Student: The site on this target, the Fe/S-biogenesis protein NfuA from the Terrabacteria group, has a phenylalanine beside a proline in a helix. What would make an antibody Fv suit it?

The target sequence is MNNDIELRIKAIIDKVRPFLISDGGNLEFVKYEDNIVYVKLTGACQDCPMLDVTLKDGIEELIINEIPEVKEVKNID

The starting design is VH: QVQLQQSGAELVRPGTSVKMSCKAAGYKFTSKYMGWIKQRPGHGLEWIGDIDRTDGSTNYNEKFKVKATLTADTSSVTAYMQLSSLTSEDSAIYYCTRRSIFKLFYWGQGTLVTVSA VL: DIVMTQSPSSLAMSVGQKVTLSCKSSQSDDDDDEGDHYLAWYQQKPGQSPKMLVYFGDLTASGVPDRFIGSGSGTDFTLTISSVQAEDLADYFCQQAGKGPWTFGAGTKLELK

Here is the predicted structure of the unmutated complex.
Amino acid sequence: MNNDIELRIKAIIDKVRPFLISDGGNLEFVKYEDNIVYVKLTGACQDCPMLDVTLKDGIEELIINEIPEVKEVKNID
Amino acid sequence: QVQLQQSGAELVRPGTSVKMSCKAAGYKFTSKYMGWIKQRPGHGLEWIGDIDRTDGSTNYNEKFKVKATLTADTSSVTAYMQLSSLTSEDSAIYYCTRRSIFKLFYWGQGTLVTVSA
Amino acid sequence: DIVMTQSPSSLAMSVGQKVTLSCKSSQSDDDDDEGDHYLAWYQQKPGQSPKMLVYFGDLTASGVPDRFIGSGSGTDFTLTISSVQAEDLADYFCQQAGKGPWTFGAGTKLELK
């Protein structure tokens, strides 16, 4: 059931959020659908190359390693 | 998953150098930092340093700054470590690591280096 | 450098007993009131690389049995094994990643009586 996966995703996001806040950003959970986690990264510029690094190298990798059912993490503007 | 595959064991003489490699294999390797950790029996684990794969910049534990040289191919998923002026103190297992931006370490299988006269 | 002090250095236990391992850092690496910690616990069996058990001080890594429980804040951290199993015989290390250079405790060796 997606509810317990969603709670686990939120727990991971809560643990990493302070790291992002210290760098001038923030991370919000939006939804989990079709094995895709949707988040909102704030404080990062939309055209910034570091957005993909933060999303893919940091957040997506951590979530997939902890919750293998997750296919992908996407940012919503 | 991303697997870190390290080069094979080395048997080398004192006073020589050895260079080992660490290749990331697997889907979507995106980690920016690759690093190295030394383990000797009875001496625990010691972080040697890491290298930013994108620009080649390095950050060394001061203890290893002269002993170790970290390099990487800027276009590849391969990192290298060279150990110079080998002594018996350099006999150890050397782990390649990758580090997420959240400072979580993921480990290779290790490369055994034996320095023997 | 942040010094990580583990205790005990070794411990002999019977299957089913509760084990508590201590890790103390020489300074806090956390600058907020949330108690967030860049501290990990590793298990290492002979001939194997370290395996992460706990990260961020208290989150259990994927595939790690529920009997492994990380806790602590500030400079004092613990790893609890609620009911030791035979396969838990290993060396256990803590590691801080809050401030470079990244440093490890000297380890605790867990043995069967």
């Amino acid at each position: 059931m997606n509810n317990d996966i969603e709670l686990r995703i939120k727990a991971i996001i809560d643990k990493v959020r302070p790291f992002l806040i210290s760098d001038g950003g923030n991370l919000e959970f939006v939804k989990y659908e079709d094995n895709i986690v949707y988040v909102k990264l704030t404080g990062a510029c939309q055209d910034c190359p570091m957005l993909d690094v933060t999303l893919k190298d940091g957040i997506e990798e951590l979530i997939i390693n902890e919750i293998p059912e997750v296919k992908e993490v996407k940012n919503i503007d | 998953q991303v697997q870190l595959q390290q080069s094979g064991a080395e048997l080398v003489r004192p006073g020589t150098s050895v260079k080992m490699s660490c290749k990331a294999a697997g889907y979507k390797f995106t980690s920016k930092y690759m690093g190295w950790i030394k383990q000797r029996p009875g001496h625990g684990l010691e972080w040697i340093g890491d290298i930013d794969r994108t620009d080649g910049s390095t950050n060394y534990n001061e203890k290893f700054k002269v002993k170790a040289t970290l390099t990487a191919d800027t276009s590849s998923v391969t990192a290298y470590m060279q150990l110079s002026s080998l002594t018996s103190e350099d006999s150890a297992i050397y782990y390649c690591t990758r580090r997420s931006i959240f400072k979580l370490f993921y480990w290779g299988q290790g490369t055994l280096v034996t320095v023997s006269a | 450098d942040i010094v990580m002090t583990q205790s005990p250095s070794s411990l002999a236990m019977s299957v089913g007993q509760k084990v508590t391992l201590s890790c103390k850092s020489s300074q806090s690496d956390d600058d907020d009131d949330e108690g967030d910690h860049y501290l990990a616990w590793y298990q290492q069996k002979p001939g194997q690389s370290p395996k992460m058990l706990v990260y961020f001080g208290d989150l259990t890594a994927s595939g790690v049995p529920d009997r492994f429980i990380g806790s602590g804040s500030g400079t004092d951290f613990t790893l609890t094994i609620s009911s030791v199993q035979a396969e838990d015989l290993a060396d256990y290390f803590c590691q801080q990643a809050g401030k470079g250079p990244w440093t490890f405790g000297a380890g605790t060796k867990l043995e069967l009586k």

Tutor: Nothing here is measured in a lab: the structures are computed, and each effect is judged by how a prediction model rates the interface. Binder residues carry VH or VL, numbered sequentially along each chain; all others are the target's.

Student: What does the first trial, VH S31→R in CDR-H1 with VL D58→Q in CDR-L2, do?

Tutor: The starting design has no reliable placement on the target, so its contacts are unknown. The variant is a poorer predicted binder, and cannot be placed either.

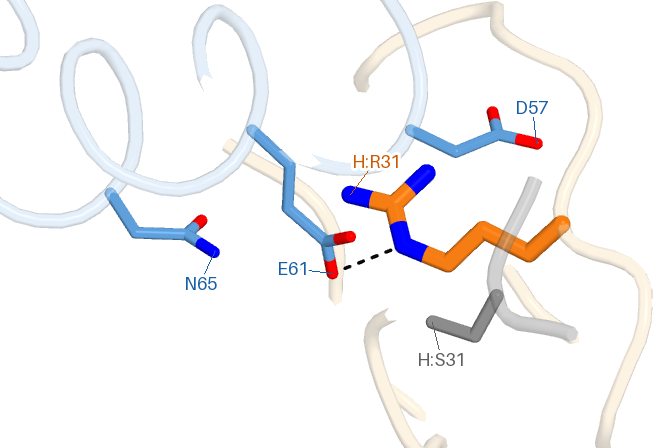
VH S31→R is shown with D57, E61 and N65, the old side chain gray, the new one orange and target residues blue. Dashes in these pictures mark polar contacts in a single prediction; a bond that most other predictions lack is treated as absent in the text.

Student: And VH F102→H, in CDR-H3?

Tutor: The phenylalanine's partners are unknown. Predicted affinity falls with the more polar ring, but there is no trustworthy pose to explain why.

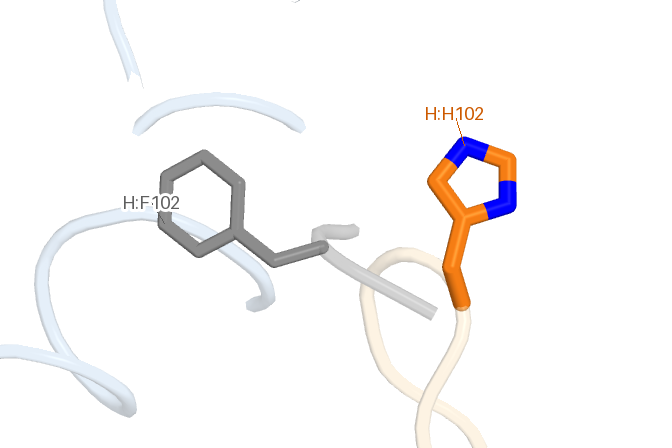
VH F102→H is shown close up.

Student: What about VH K103→Q in CDR-H3 with VL D58→N?

Tutor: Two charged residues with no known contacts become neutral amides. Predicted binding is about the same, and neither amide holds a target contact. The starting design stays.

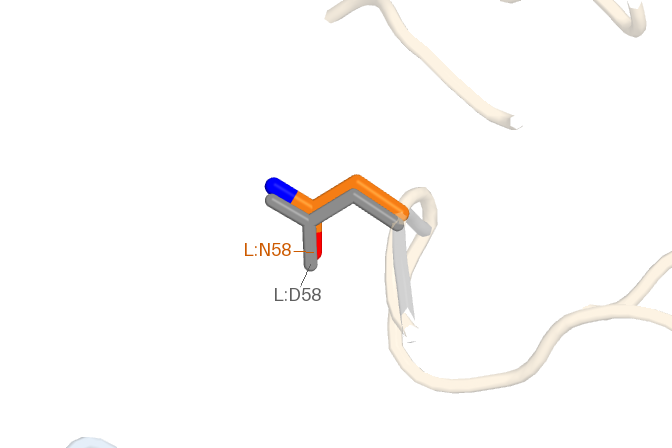
The view centres on VL D58→N.

Student: Next is VH L104→I in CDR-H3, with VL Y55→R in the framework.

Tutor: Again the old contacts are unknown. This is a predicted loss, and the uncertain placement offers no explanation.

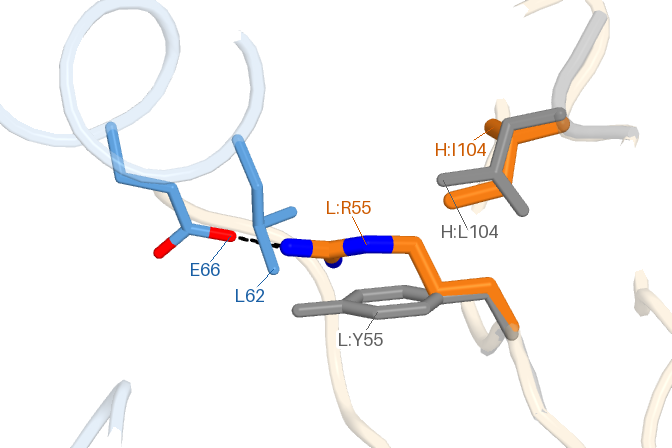
VL Y55→R and VH L104→I appear with target L62 and E66.

Student: And VH R98→N alone, in CDR-H3?

Tutor: That removes a positive charge with no identifiable partner. Predicted affinity falls, with the pose still unresolved.

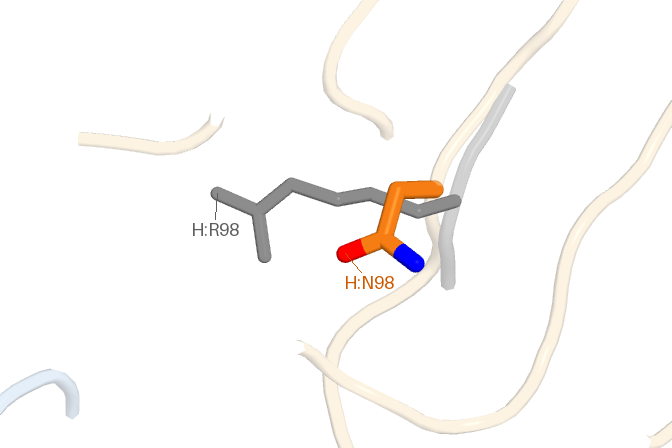
VH R98→N is seen close up.

Student: How about VH Y27→G in CDR-H1 with VL E34→S in CDR-L1?

Tutor: Neither old residue has known contacts. The predicted gain is large, and both mutations enter the best design so far. The Fv now has a readable pose, yet neither new residue steadily touches the target, so their contacts don't explain it. Shedding a bulky ring or a negative charge might help the loops settle against this acidic target, but the effects cannot be separated.

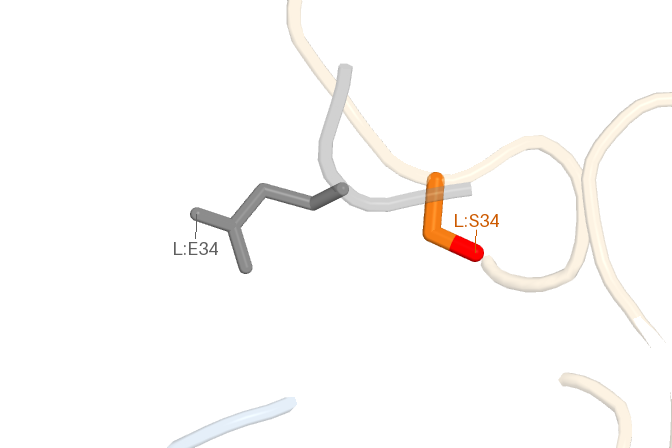
The view centres on VL E34→S.

Student: What does VL D36→T do in CDR-L1?

Tutor: The aspartate forms a salt bridge with K15. Predicted affinity rises, and the mutation is kept. Threonine rests against K15 and hydrogen-bonds to its backbone, while VL F56 loses a backbone hydrogen bond to K15. A compact polar fit apparently serves this position better than charge pairing.

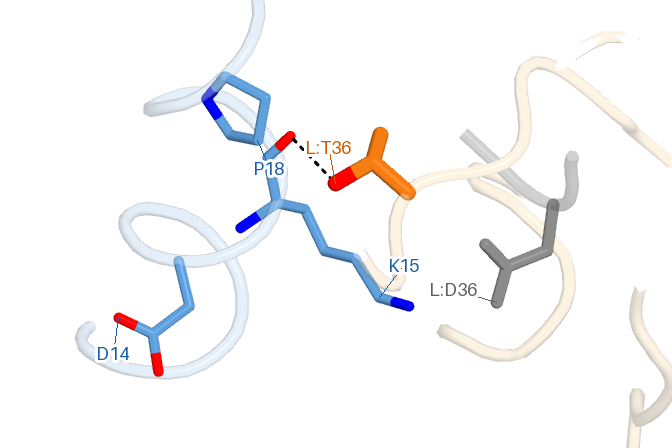
VL D36→T appears with target D14, K15 and P18.

Student: Then VH F29→M in CDR-H1, with VL T36→Y?

Tutor: VH F29 has no stable contact, while VL T36 holds K15. The result is a much poorer predicted binder. Neither new residue engages the target. Tyrosine is probably too large for threonine's place, though the methionine may contribute.

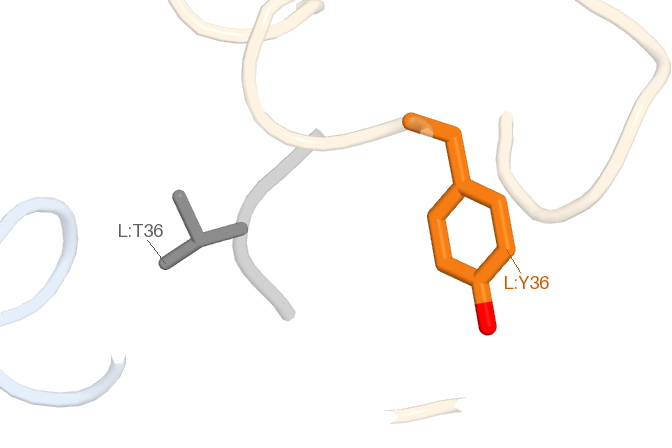
VL T36→Y is shown close up.

Student: And VL G35→D in CDR-L1 with VL A61→H in CDR-L2?

Tutor: The glycine's backbone hydrogen-bonds to K15, and the alanine grazes E66. Predicted affinity holds level, so neither is kept. The backbone bond survives, and histidine lies against E66 and hydrogen-bonds to it. That bond may only replace one to water.

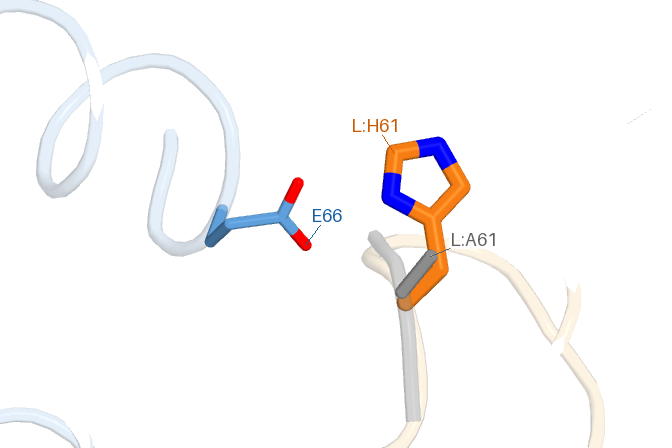
VL A61→H appears with target E66.

Student: What about VH I101→E with VH F102→Y, in CDR-H3?

Tutor: The isoleucine touches T54 and G58; the phenylalanine sits against V16, F19, G58 and I59. This is a predicted gain, and both join the best design so far. Glutamate keeps only G58, while tyrosine keeps the ring's partners and adds L62. VH L104 also reaches E66, and VL T36 reaches F19. Fuller coverage of the hydrophobic patch is a plausible reason, but neither mutation can take sole credit.

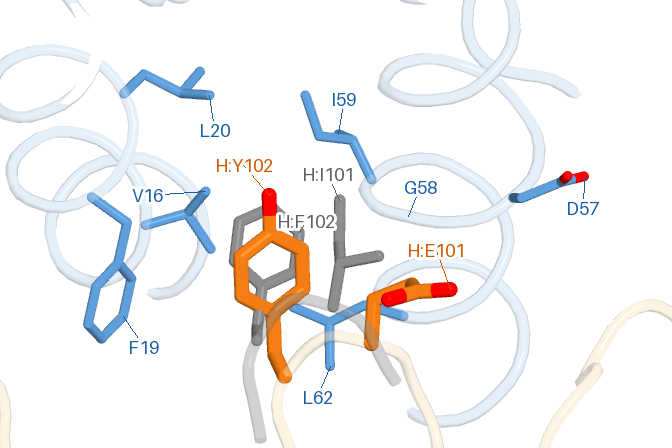
VH F102→Y and VH I101→E appear with target V16, F19, G58, I59 and L62.

Student: Next, VH S100→N in CDR-H3 with VL D31→F in CDR-L1?

Tutor: The serine brushes E61, and the aspartate has no regular partner. The prediction hardly moves, and neither is adopted. Asparagine skims E61 and L62, and phenylalanine meets P18, F19 and S22. That surface may be too exposed to reward a ring.

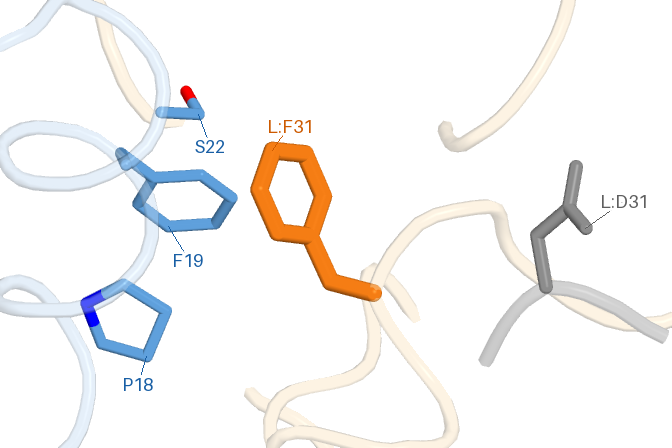
VL D31→F appears with target P18, F19 and S22.

Student: What if VL D31→F comes with VH L104→V instead?

Tutor: The leucine lies against L62 and E66, with the aspartate still free. Predicted binding is again about unchanged, so both are left behind. The ring finds the same partners, while the shorter valine keeps only L62. Both could be neutral, or they could cancel.

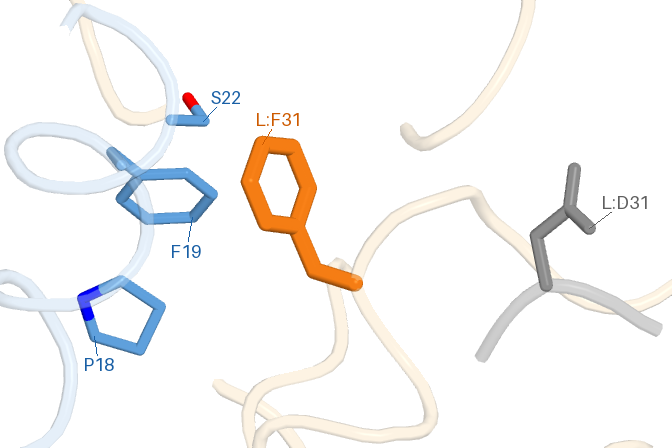
Target P18, F19 and S22 are drawn around VL D31→F.

Student: And VL G35→E alone?

Tutor: The glycine now only brushes K15. There is no clear predicted change, and glycine stays. Glutamate grazes K15 and P18, probably too lightly to matter.

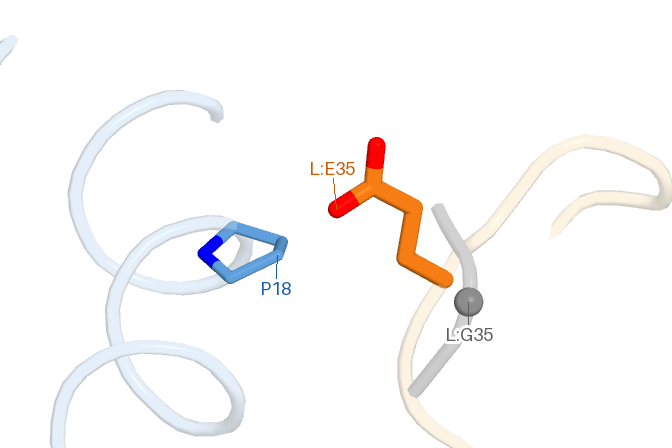
VL G35→E appears with target P18.

Student: What happens with VH R98→N and the reversal VH Y102→F?

Tutor: The arginine forms a salt bridge with E61 and a hydrogen bond with N65; the tyrosine covers the hydrophobic patch. Predicted affinity falls. Asparagine loses both links, whereas phenylalanine keeps all the tyrosine's partners, and VH F29 newly touches E60 and I64. The missing arginine is the likelier cause, though this trial doesn't isolate it.

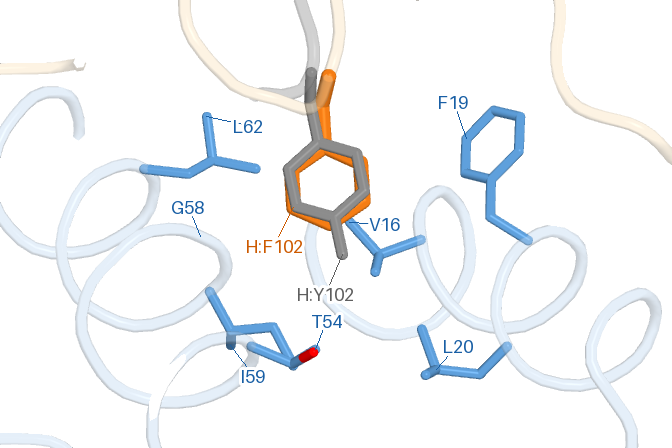
VH Y102→F appears with target V16, F19, G58, I59 and L62.

Student: How about VH T30→Y in CDR-H1 with VH L104→V?

Tutor: The threonine just reaches E61, and the leucine touches L62 and E66. This is a comparable predicted binder, and is not kept. Tyrosine leans on D57 and E61 and hydrogen-bonds to E60, while valine again gives up E66. The added contacts may be worth little, or be offset by the shorter side chain.

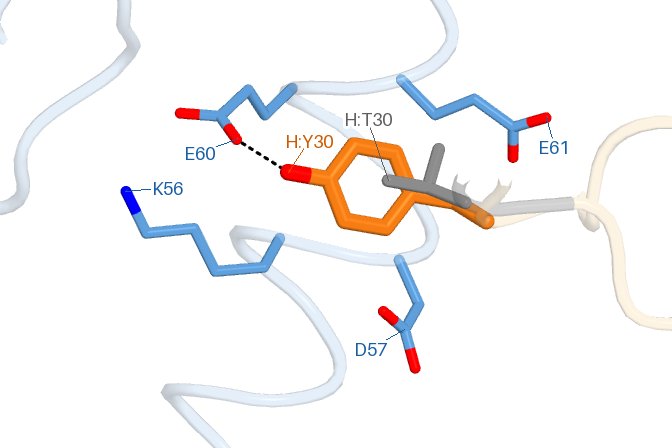
VH T30→Y appears with target K56, D57, E60 and E61.

Student: And VH Y106→N in CDR-H3 with VL Y55→T?

Tutor: VH Y106 rests on N65 and hydrogen-bonds to E66, and VL Y55 lies against E66. The predicted loss is large. Asparagine only grazes N65, and threonine E66. VL S62 gains a hydrogen bond to E66's backbone, but packing disappears between VH E101 and G58, VL T36 and K15, and VL L59 and A11. One or both rings may therefore brace the wider interface.

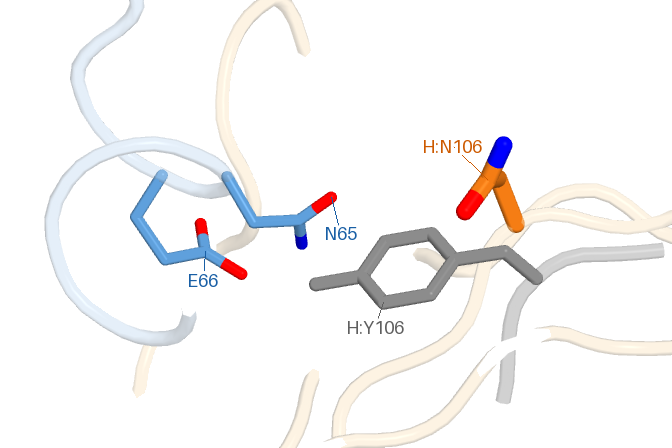
VH Y106→N appears with target N65 and E66.

Student: What does VH F29→S do?

Tutor: The phenylalanine has no consistent target contact. Predicted affinity stays about level, and the mutation is dropped. Serine touches and hydrogen-bonds to E61, and VH K28 meets I64, but VH R98 loses N65, and VH Y106 loses N65 and E66. It looks like an even trade, suggesting those particular contacts are replaceable.

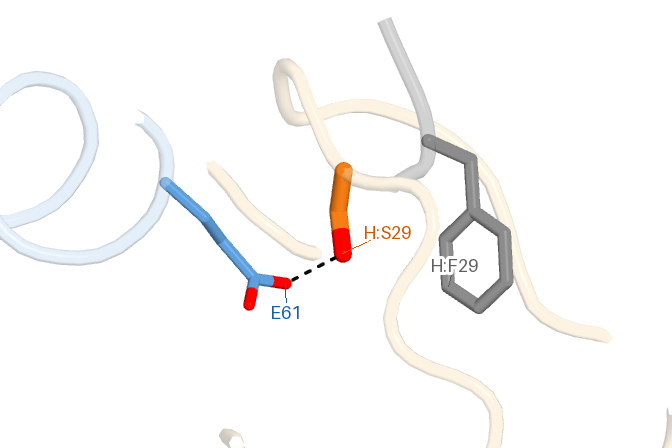
VH F29→S appears with target E61.

Student: Which design comes out best overall?

Tutor: The one carrying VH Y27→G, VH I101→E, VH F102→Y, VL E34→S and VL D36→T. It is a far better predicted binder than the start, though its modelled interface is only moderately confident.

Its sequence is VH: QVQLQQSGAELVRPGTSVKMSCKAAGGKFTSKYMGWIKQRPGHGLEWIGDIDRTDGSTNYNEKFKVKATLTADTSSVTAYMQLSSLTSEDSAIYYCTRRSEYKLFYWGQGTLVTVSA VL: DIVMTQSPSSLAMSVGQKVTLSCKSSQSDDDDDSGTHYLAWYQQKPGQSPKMLVYFGDLTASGVPDRFIGSGSGTDFTLTISSVQAEDLADYFCQQAGKGPWTFGAGTKLELK

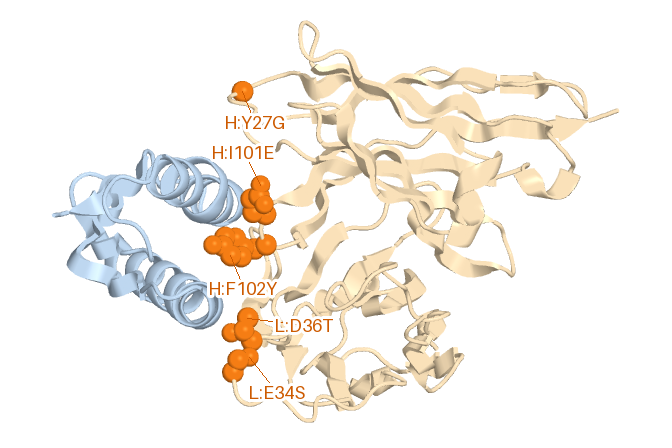
The whole complex has the target pale blue, the binder pale orange and side chains that differ from the start as orange spheres.

Student: So what does this target want from a binder?

Tutor: The predictions favor an aromatic ring at VH 102 over V16, F19, G58, I59 and L62, with hydrophobic support from VH L104, VL Y38, VL F56 and VL L59. At K15 they favor a small hydrogen-bonding threonine at VL 36, while VL D58 supplies the salt bridge. The acidic helix pairs with positive side chains, VH R98 at E61 and the untested VH K28 at E60, and VH S31 hydrogen-bonds to E61. Tyrosines at VH 106 and VL 55 cover N65 and E66. Small residues at VH 27 and VL 34 are favored as a pair, with the serine ending up against P18.

The predictions argue against removing VH R98 and, on the evidence of paired mutations, against a bulky ring at VL 36 or shrinking both VH Y106 and VL Y55. Simply adding contacts around the edge brings no clear predicted gain.